The target is citrate synthase from Scalindua.

Target sequence, possibly a single domain of the protein: MANTERLLSTSEILRVLDIPSYRLDYLFKSRKLKAEDFTTLDNGHRIYKKSDINKIREALFEVSSK

Starting minibinder, 94 residues: QLISQDDAMNIIWKVLSDALPDIDLLPPMDSFARKQEREGKPRGALRSLASVVRDFIEAQEEFFEEEGEEYGMTEEDYERIIAELRELLRRAEQ

Here is the predicted structure of the unmutated complex.
């Protein structure tokens, strides 16, 4: 359990990374991020840990380098 | 009605990615976003959806000719993208 780690909504992730939503959607659709590696609430919304920010940044970098 | 450039781009993305799941759409989307910023239409610029779609259609011809091979975009892929954009434009102009 990530004690003290704040959970982030998708909109918070987009604001922190300063990217439009289609960039994040692309990472999941292209399987650079796997939906099963993240928590999905019963209403279908995905939530993130602060540590997920670096994982998402790495995926964004890999897309831009190729 | 005016929306942000970002909102227009997200609409375009949703329409294209839903219709054309087999095409890698990020390269043309990124190329267009950078071109729009250079031309004074950044992410927060207020635009009609139709004006953004018209700009995107024009940009796709250039993208396909100059970068299409690099990203593996076939002429069929390009034609499918343009067809979807023209339908979106038709709806946006109603």
């Amino acid at each position: 359990m990530a004690n003290t780690e704040r959970l982030l909504s998708t909109s918070e992730i987009l604001r922190v990374l300063d990217i439009p939503s289609y960039r994040l959607d692309y990472l999941f659709k292209s399987r650079k991020l796997k939906a099963e590696d993240f928590t999905t609430l019963d209403n279908g919304h995905r939530i993130y840990k602060k540590s997920d920010i670096n994982k998402i940044r790495e995926a964004l970098f890999e897309v831009s380098s190729k | 009605q005016l929306i942000s450039q970002d909102d227009a781009m997200n609409i375009i993305w949703k329409v294209l990615s839903d219709a054309l799941p087999d095409i890698d759409l990020l390269p043309p989307m990124d190329s267009f976003a950078r071109k729009q910023e250079r031309e004074g239409k950044p992410r927060g610029a207020l635009r009609s959806l139709a004006s953004v779609v018209r700009d995107f259609i024009e940009a796709q011809e250039e993208f396909f000719e100059e970068e299409g091979e690099e990203y593996g975009m076939t002429e069929e892929d390009y034609e499918r993208i343009i067809a979807e954009l023209r339908e979106l434009l038709r709806r946006a102009e109603q």

All structures and effects described here are predictions from a model, and none has been checked by experiment.

The first mutant, E58D, leaves predicted binding about the same. Binder residue E58 sits on helix 3 and makes no lasting contact with the target, and neither does the aspartate. The substitution keeps the negative charge and only shortens the side chain by a methylene, so the interface presumably has little to respond to. The starting design remains the current lead.

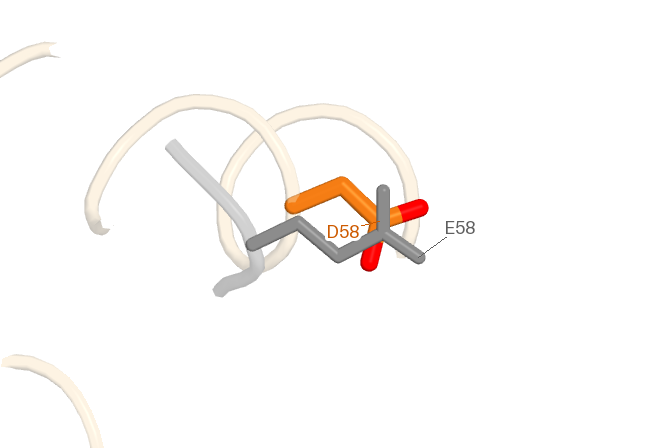
Binder substitution E58D, with the old side chain in gray and the new one in orange; target residues, blue in the close-ups, are too distant to be drawn here. Here and below, any dashes link polar atoms that lie close in one sampled model; the text follows the consensus of the predictions, so the two can differ.

With M9F, on binder helix 1, predicted binding is weaker. The methionine lies against the ring of target Y22, whereas the phenylalanine mutant cannot be placed on the target with confidence. Both side chains are hydrophobic, so the trouble is probably shape: a rigid, bulky ring may not fit where a flexible chain can adjust. M9 stays.

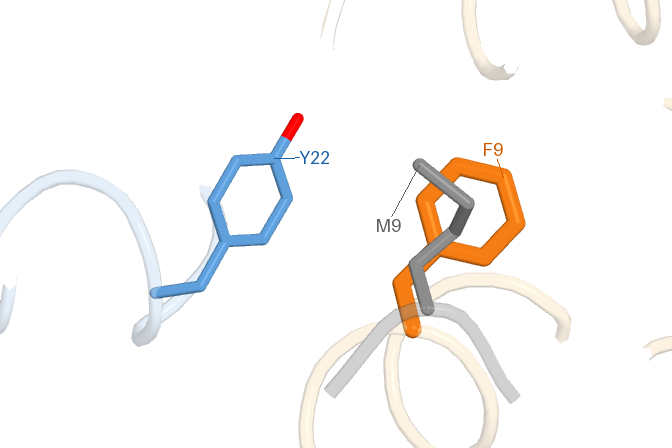
Binder substitution M9F beside target Y22.

D30R brings a large predicted loss. In the current lead, D30 on helix 2 forms a salt bridge with target R23, and with arginine there the model finds no reliable binding mode. Reversing the charge would both remove that attraction and set two positive groups face to face, which is a likely cause of the loss.

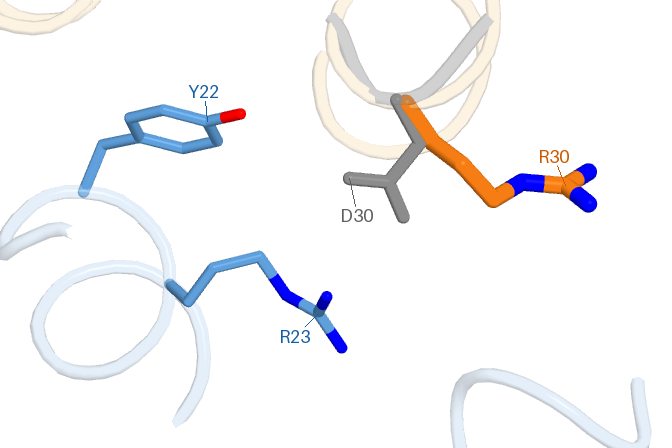
The D30R mutant laid onto the current lead's pose, with target Y22 and R23.

Computed binding also goes down sharply with L26V. Binder L26, on helix 2, rests against target Y22 and Y26, while the valine mutant has no well-defined position on the target. Valine branches right next to the backbone and is less comfortable in a helix, so it may disturb the local fit. Without a dependable structure, that is hard to separate from the loss of the leucine's own contacts.

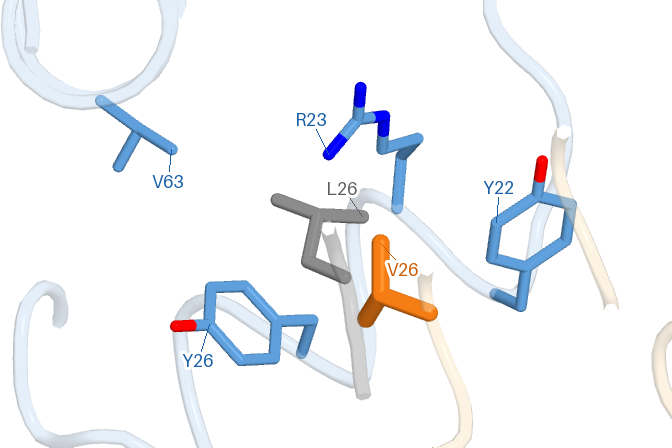
Binder substitution L26V with target Y22, R23, Y26 and V63.

R43Y is predicted to diminish binding greatly. From a binder loop, R43 makes a salt bridge with target D18, hydrogen-bonds to the backbone of that residue and leans on target I19. The mutant's placement is uncertain. Tyrosine has neither the positive charge nor the spread of hydrogen-bond donors that arginine offers, so it probably cannot hold this acidic target loop.

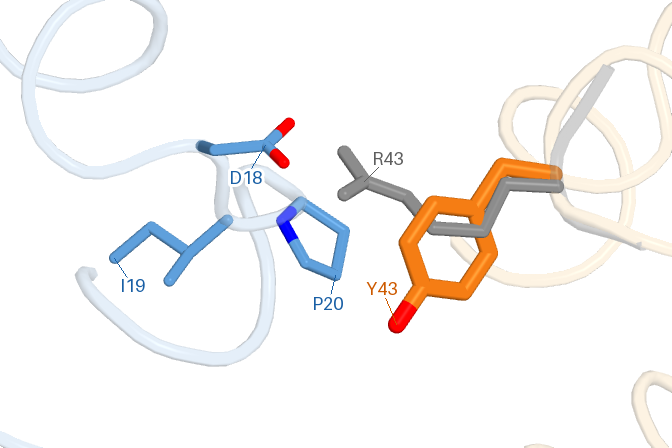
The R43Y mutant superimposed on the current lead's pose, with target D18, I19 and P20.

Back on helix 2, D30Y makes predicted binding much weaker. The aspartate's salt bridge to target R23 is no longer possible, and no trustworthy complex emerges. An aromatic ring can in principle stack against arginine, but nothing suggests that it makes up for the missing charge here.

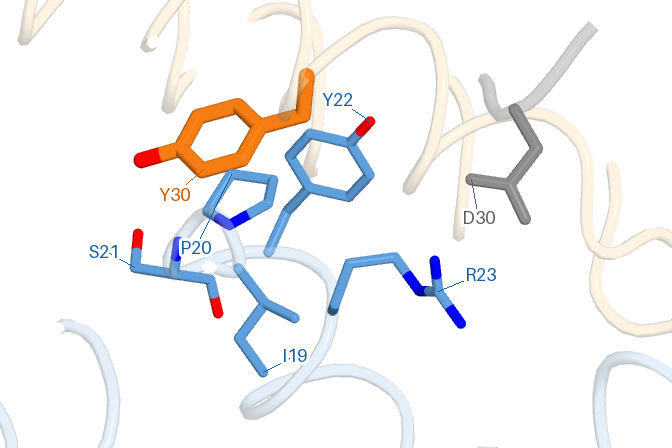
The D30Y mutant laid onto the current lead's pose, with target I19, P20, S21, Y22 and R23.

A33Y gives a predicted loss. Binder A33, further along helix 2, only grazes target Y22. A larger residue might seem a way to extend that contact, yet the tyrosine mutant does not settle into a clear binding mode. There may simply be too little room for another ring.

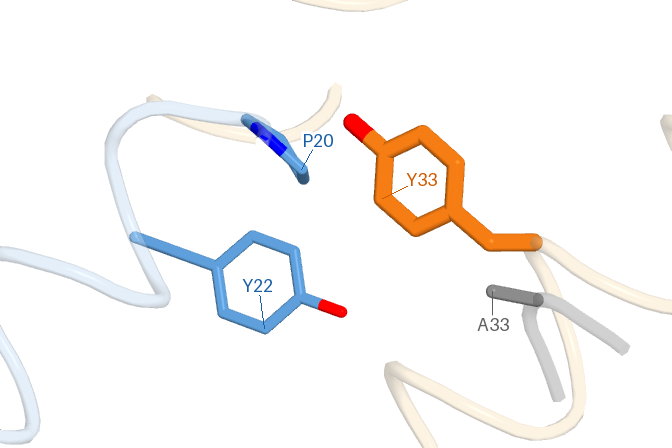
Binder substitution A33Y near target P20 and Y22.

For S17E, computed binding goes down. The serine, on binder helix 1, hydrogen-bonds to target K29. Glutamate could pair with that lysine, but the modelled complex is too uncertain to show any such bridge. One possibility is that the longer, charged side chain is repelled by nearby target D25.

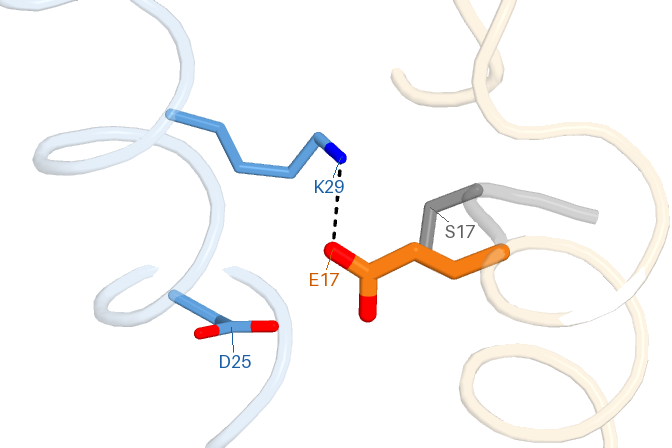
Binder substitution S17E with target D25 and K29.

A large predicted loss follows from D30L. Leucine is branched much like aspartate but cannot form its salt bridge with target R23, and the mutant is not reliably docked. Positive, aromatic and aliphatic replacements have now all fared badly, which points to the carboxylate as the feature that matters at binder position 30.

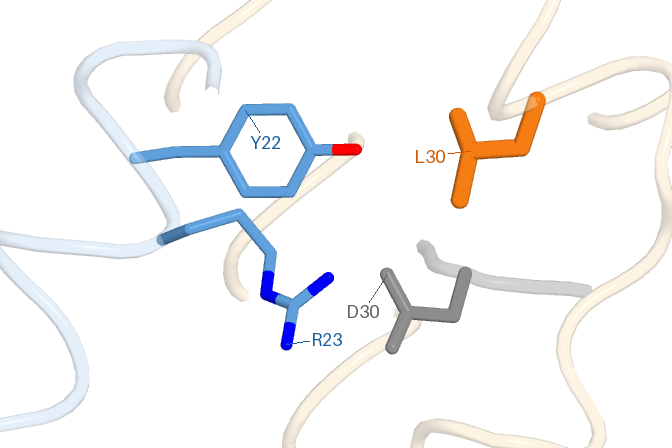
The D30L mutant overlaid on the current lead's pose, with target Y22 and R23.

Predicted binding is far weaker with W13N. The tryptophan on binder helix 1 spreads across target Y22, D25 and Y26 and also hydrogen-bonds to D25. With asparagine, the model loses confidence in how the chains meet. An amide can still donate a hydrogen bond, so the broad surface of the indole is probably what is missed most.

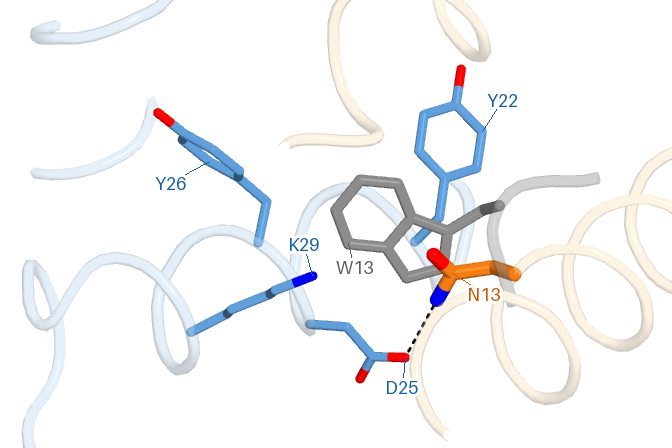
Binder substitution W13N among target Y22, D25, Y26 and K29.

M9K is predicted to diminish binding severely. Where the methionine has a nonpolar contact with target Y22, the lysine mutant yields no credible arrangement. Lysine is similarly long and flexible, which suggests that the cost comes from bringing a charge into a partly buried spot. None of the substitutions so far is kept.

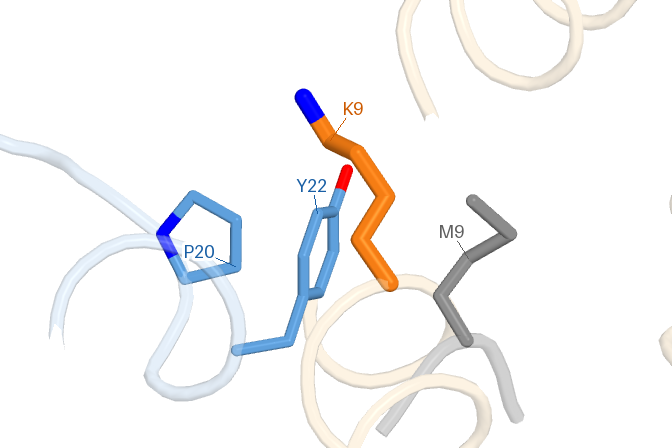
The M9K mutant laid onto the current lead's pose, with target P20 and Y22.

S31A produces a predicted gain and becomes the current lead. Neither serine nor alanine at this position on binder helix 2 keeps a steady contact with the target, so the contacts do not explain the result. Alanine favors helices more than serine does, and it may steady the segment that carries binder M29 and D30.

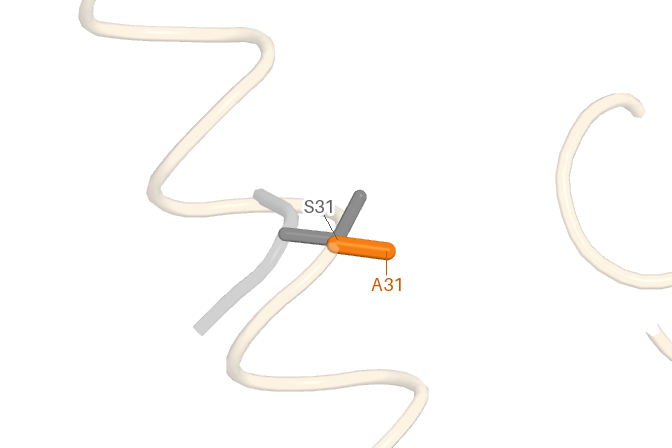
Binder substitution S31A, with no target residue near enough to be drawn.

On the S31A background, D30E makes predicted binding weaker. The aspartate's salt bridge with target R23 gives way to a hydrogen bond between the glutamate and target Y22. The loss is milder than those seen earlier at this position, consistent with the negative charge being useful and the extra methylene putting it in a less suitable place. D30 is retained.

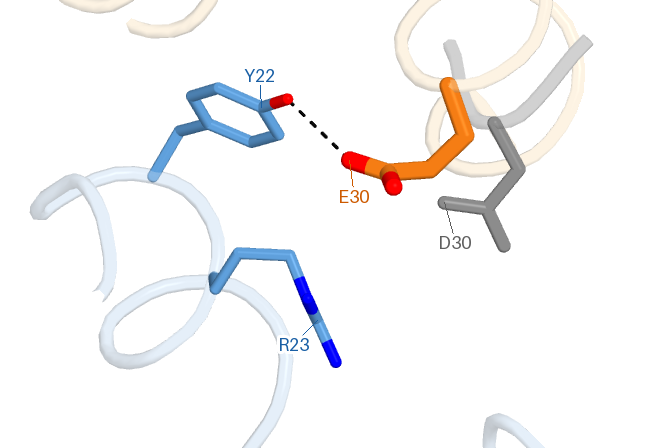
Binder substitution D30E with target Y22 and R23.

D24N sends computed binding steeply down. Binder D24 lies in a loop and only brushes target Y26, and the asparagine has no persistent target contact. Elsewhere the mutant even gains hydrogen bonds, from binder D30 to target Y22 and from binder R43 to the backbone of target I19. These changes do not account for so large a loss. The charge may matter, perhaps for the loop's shape or through longer-range attraction to target K66.

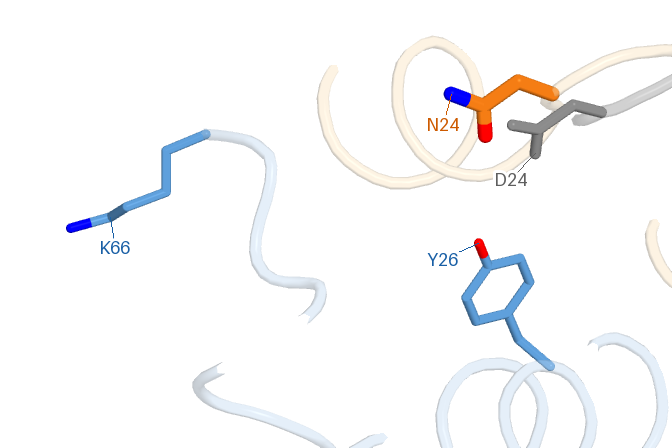
Binder substitution D24N with target Y26 and K66.

With L26R, the predicted loss is large. In the current lead, the leucine nestles against target Y26 and V63, whereas the arginine mutant cannot be positioned with any certainty. A long cationic side chain probably suits this nonpolar patch poorly, especially with target R23 and K66 nearby. The current lead still carries only S31A.

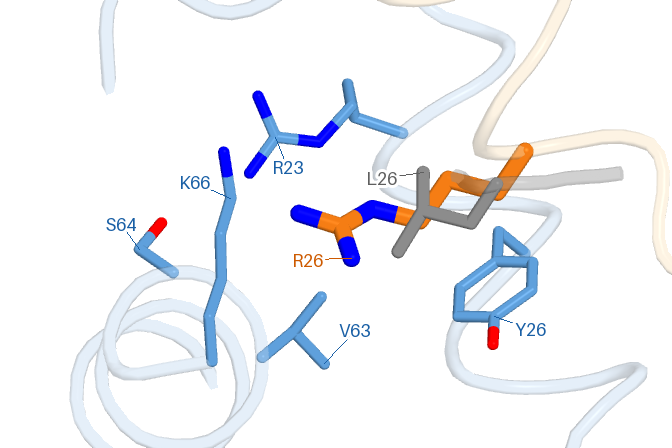
Binder substitution L26R with target R23, Y26, V63, S64 and K66.

M9A is predicted to boost binding, and the current lead becomes M9A+S31A. Alanine still touches target Y22, as methionine does, so a methyl group is enough to keep the contact. Taken with the phenylalanine and lysine mutants, this suggests that binder position 9 prefers something small and nonpolar, which may let helix 1 sit more easily against the tyrosine.

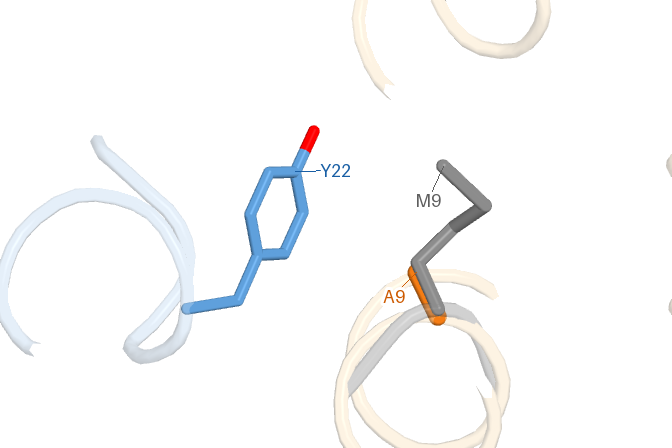
Binder substitution M9A beside target Y22.

Computed binding goes up when L26G is added, and the substitution is kept. The leucine's contacts with target Y26 and V63 shrink to a glancing touch between glycine and target Y26, while binder W13 picks up a contact with target K29. Removing the side chain may let the interface settle more closely around the tryptophan, a freedom that valine and arginine would not give. Those two were tried with M9 still present, however, so the background may also play a part.

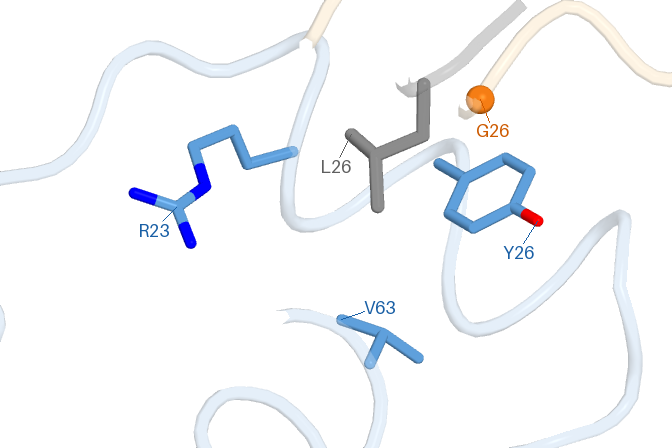
Binder substitution L26G with target R23, Y26 and V63.

The best design overall is M9A+L26G+S31A, with a confidently modelled interface and predicted binding far stronger than at the start.

Final sequence: QLISQDDAANIIWKVLSDALPDIDLGPPMDAFARKQEREGKPRGALRSLASVVRDFIEAQEEFFEEEGEEYGMTEEDYERIIAELRELLRRAEQ

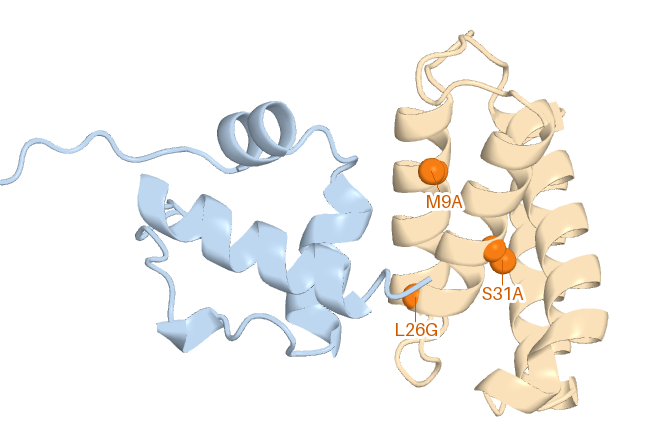
The whole final complex, with the target in pale blue, the binder in pale orange and the substitutions M9A, L26G and S31A marked by orange spheres.

The predictions favor a binder that fits closely around target Y22 and Y26 and secures the surrounding polar groups. In the final model, binder A9, W13 and M29 all lie against target Y22. The large indole of W13 also covers target D25, Y26 and K29 and hydrogen-bonds to D25. Binder N10 hydrogen-bonds to target S21 and to the backbone of S21 and Y22, and binder D6 rests on target P20, although D6, N10 and M29 are never varied.

Among the binder's charged positions, the predictions favor arginine at 43 to pair with target D18, and aspartate at 24, which ends up hydrogen-bonded to target Y26. Aspartate is also preferred at 30 over every replacement tried, even though its earlier salt bridge with target R23 is not among the final contacts.

Around these residues, small side chains do best: alanine at binder position 9, glycine at 26 in that background, and alanine at 31, which makes no steady target contact. The changes to avoid, by these predictions, are aromatic bulk at 9 or 33, positive charge at 9, 26 or 30, valine at 26, glutamate at 17 or 30, and giving up the indole of W13 or the charges of D24, D30 and R43.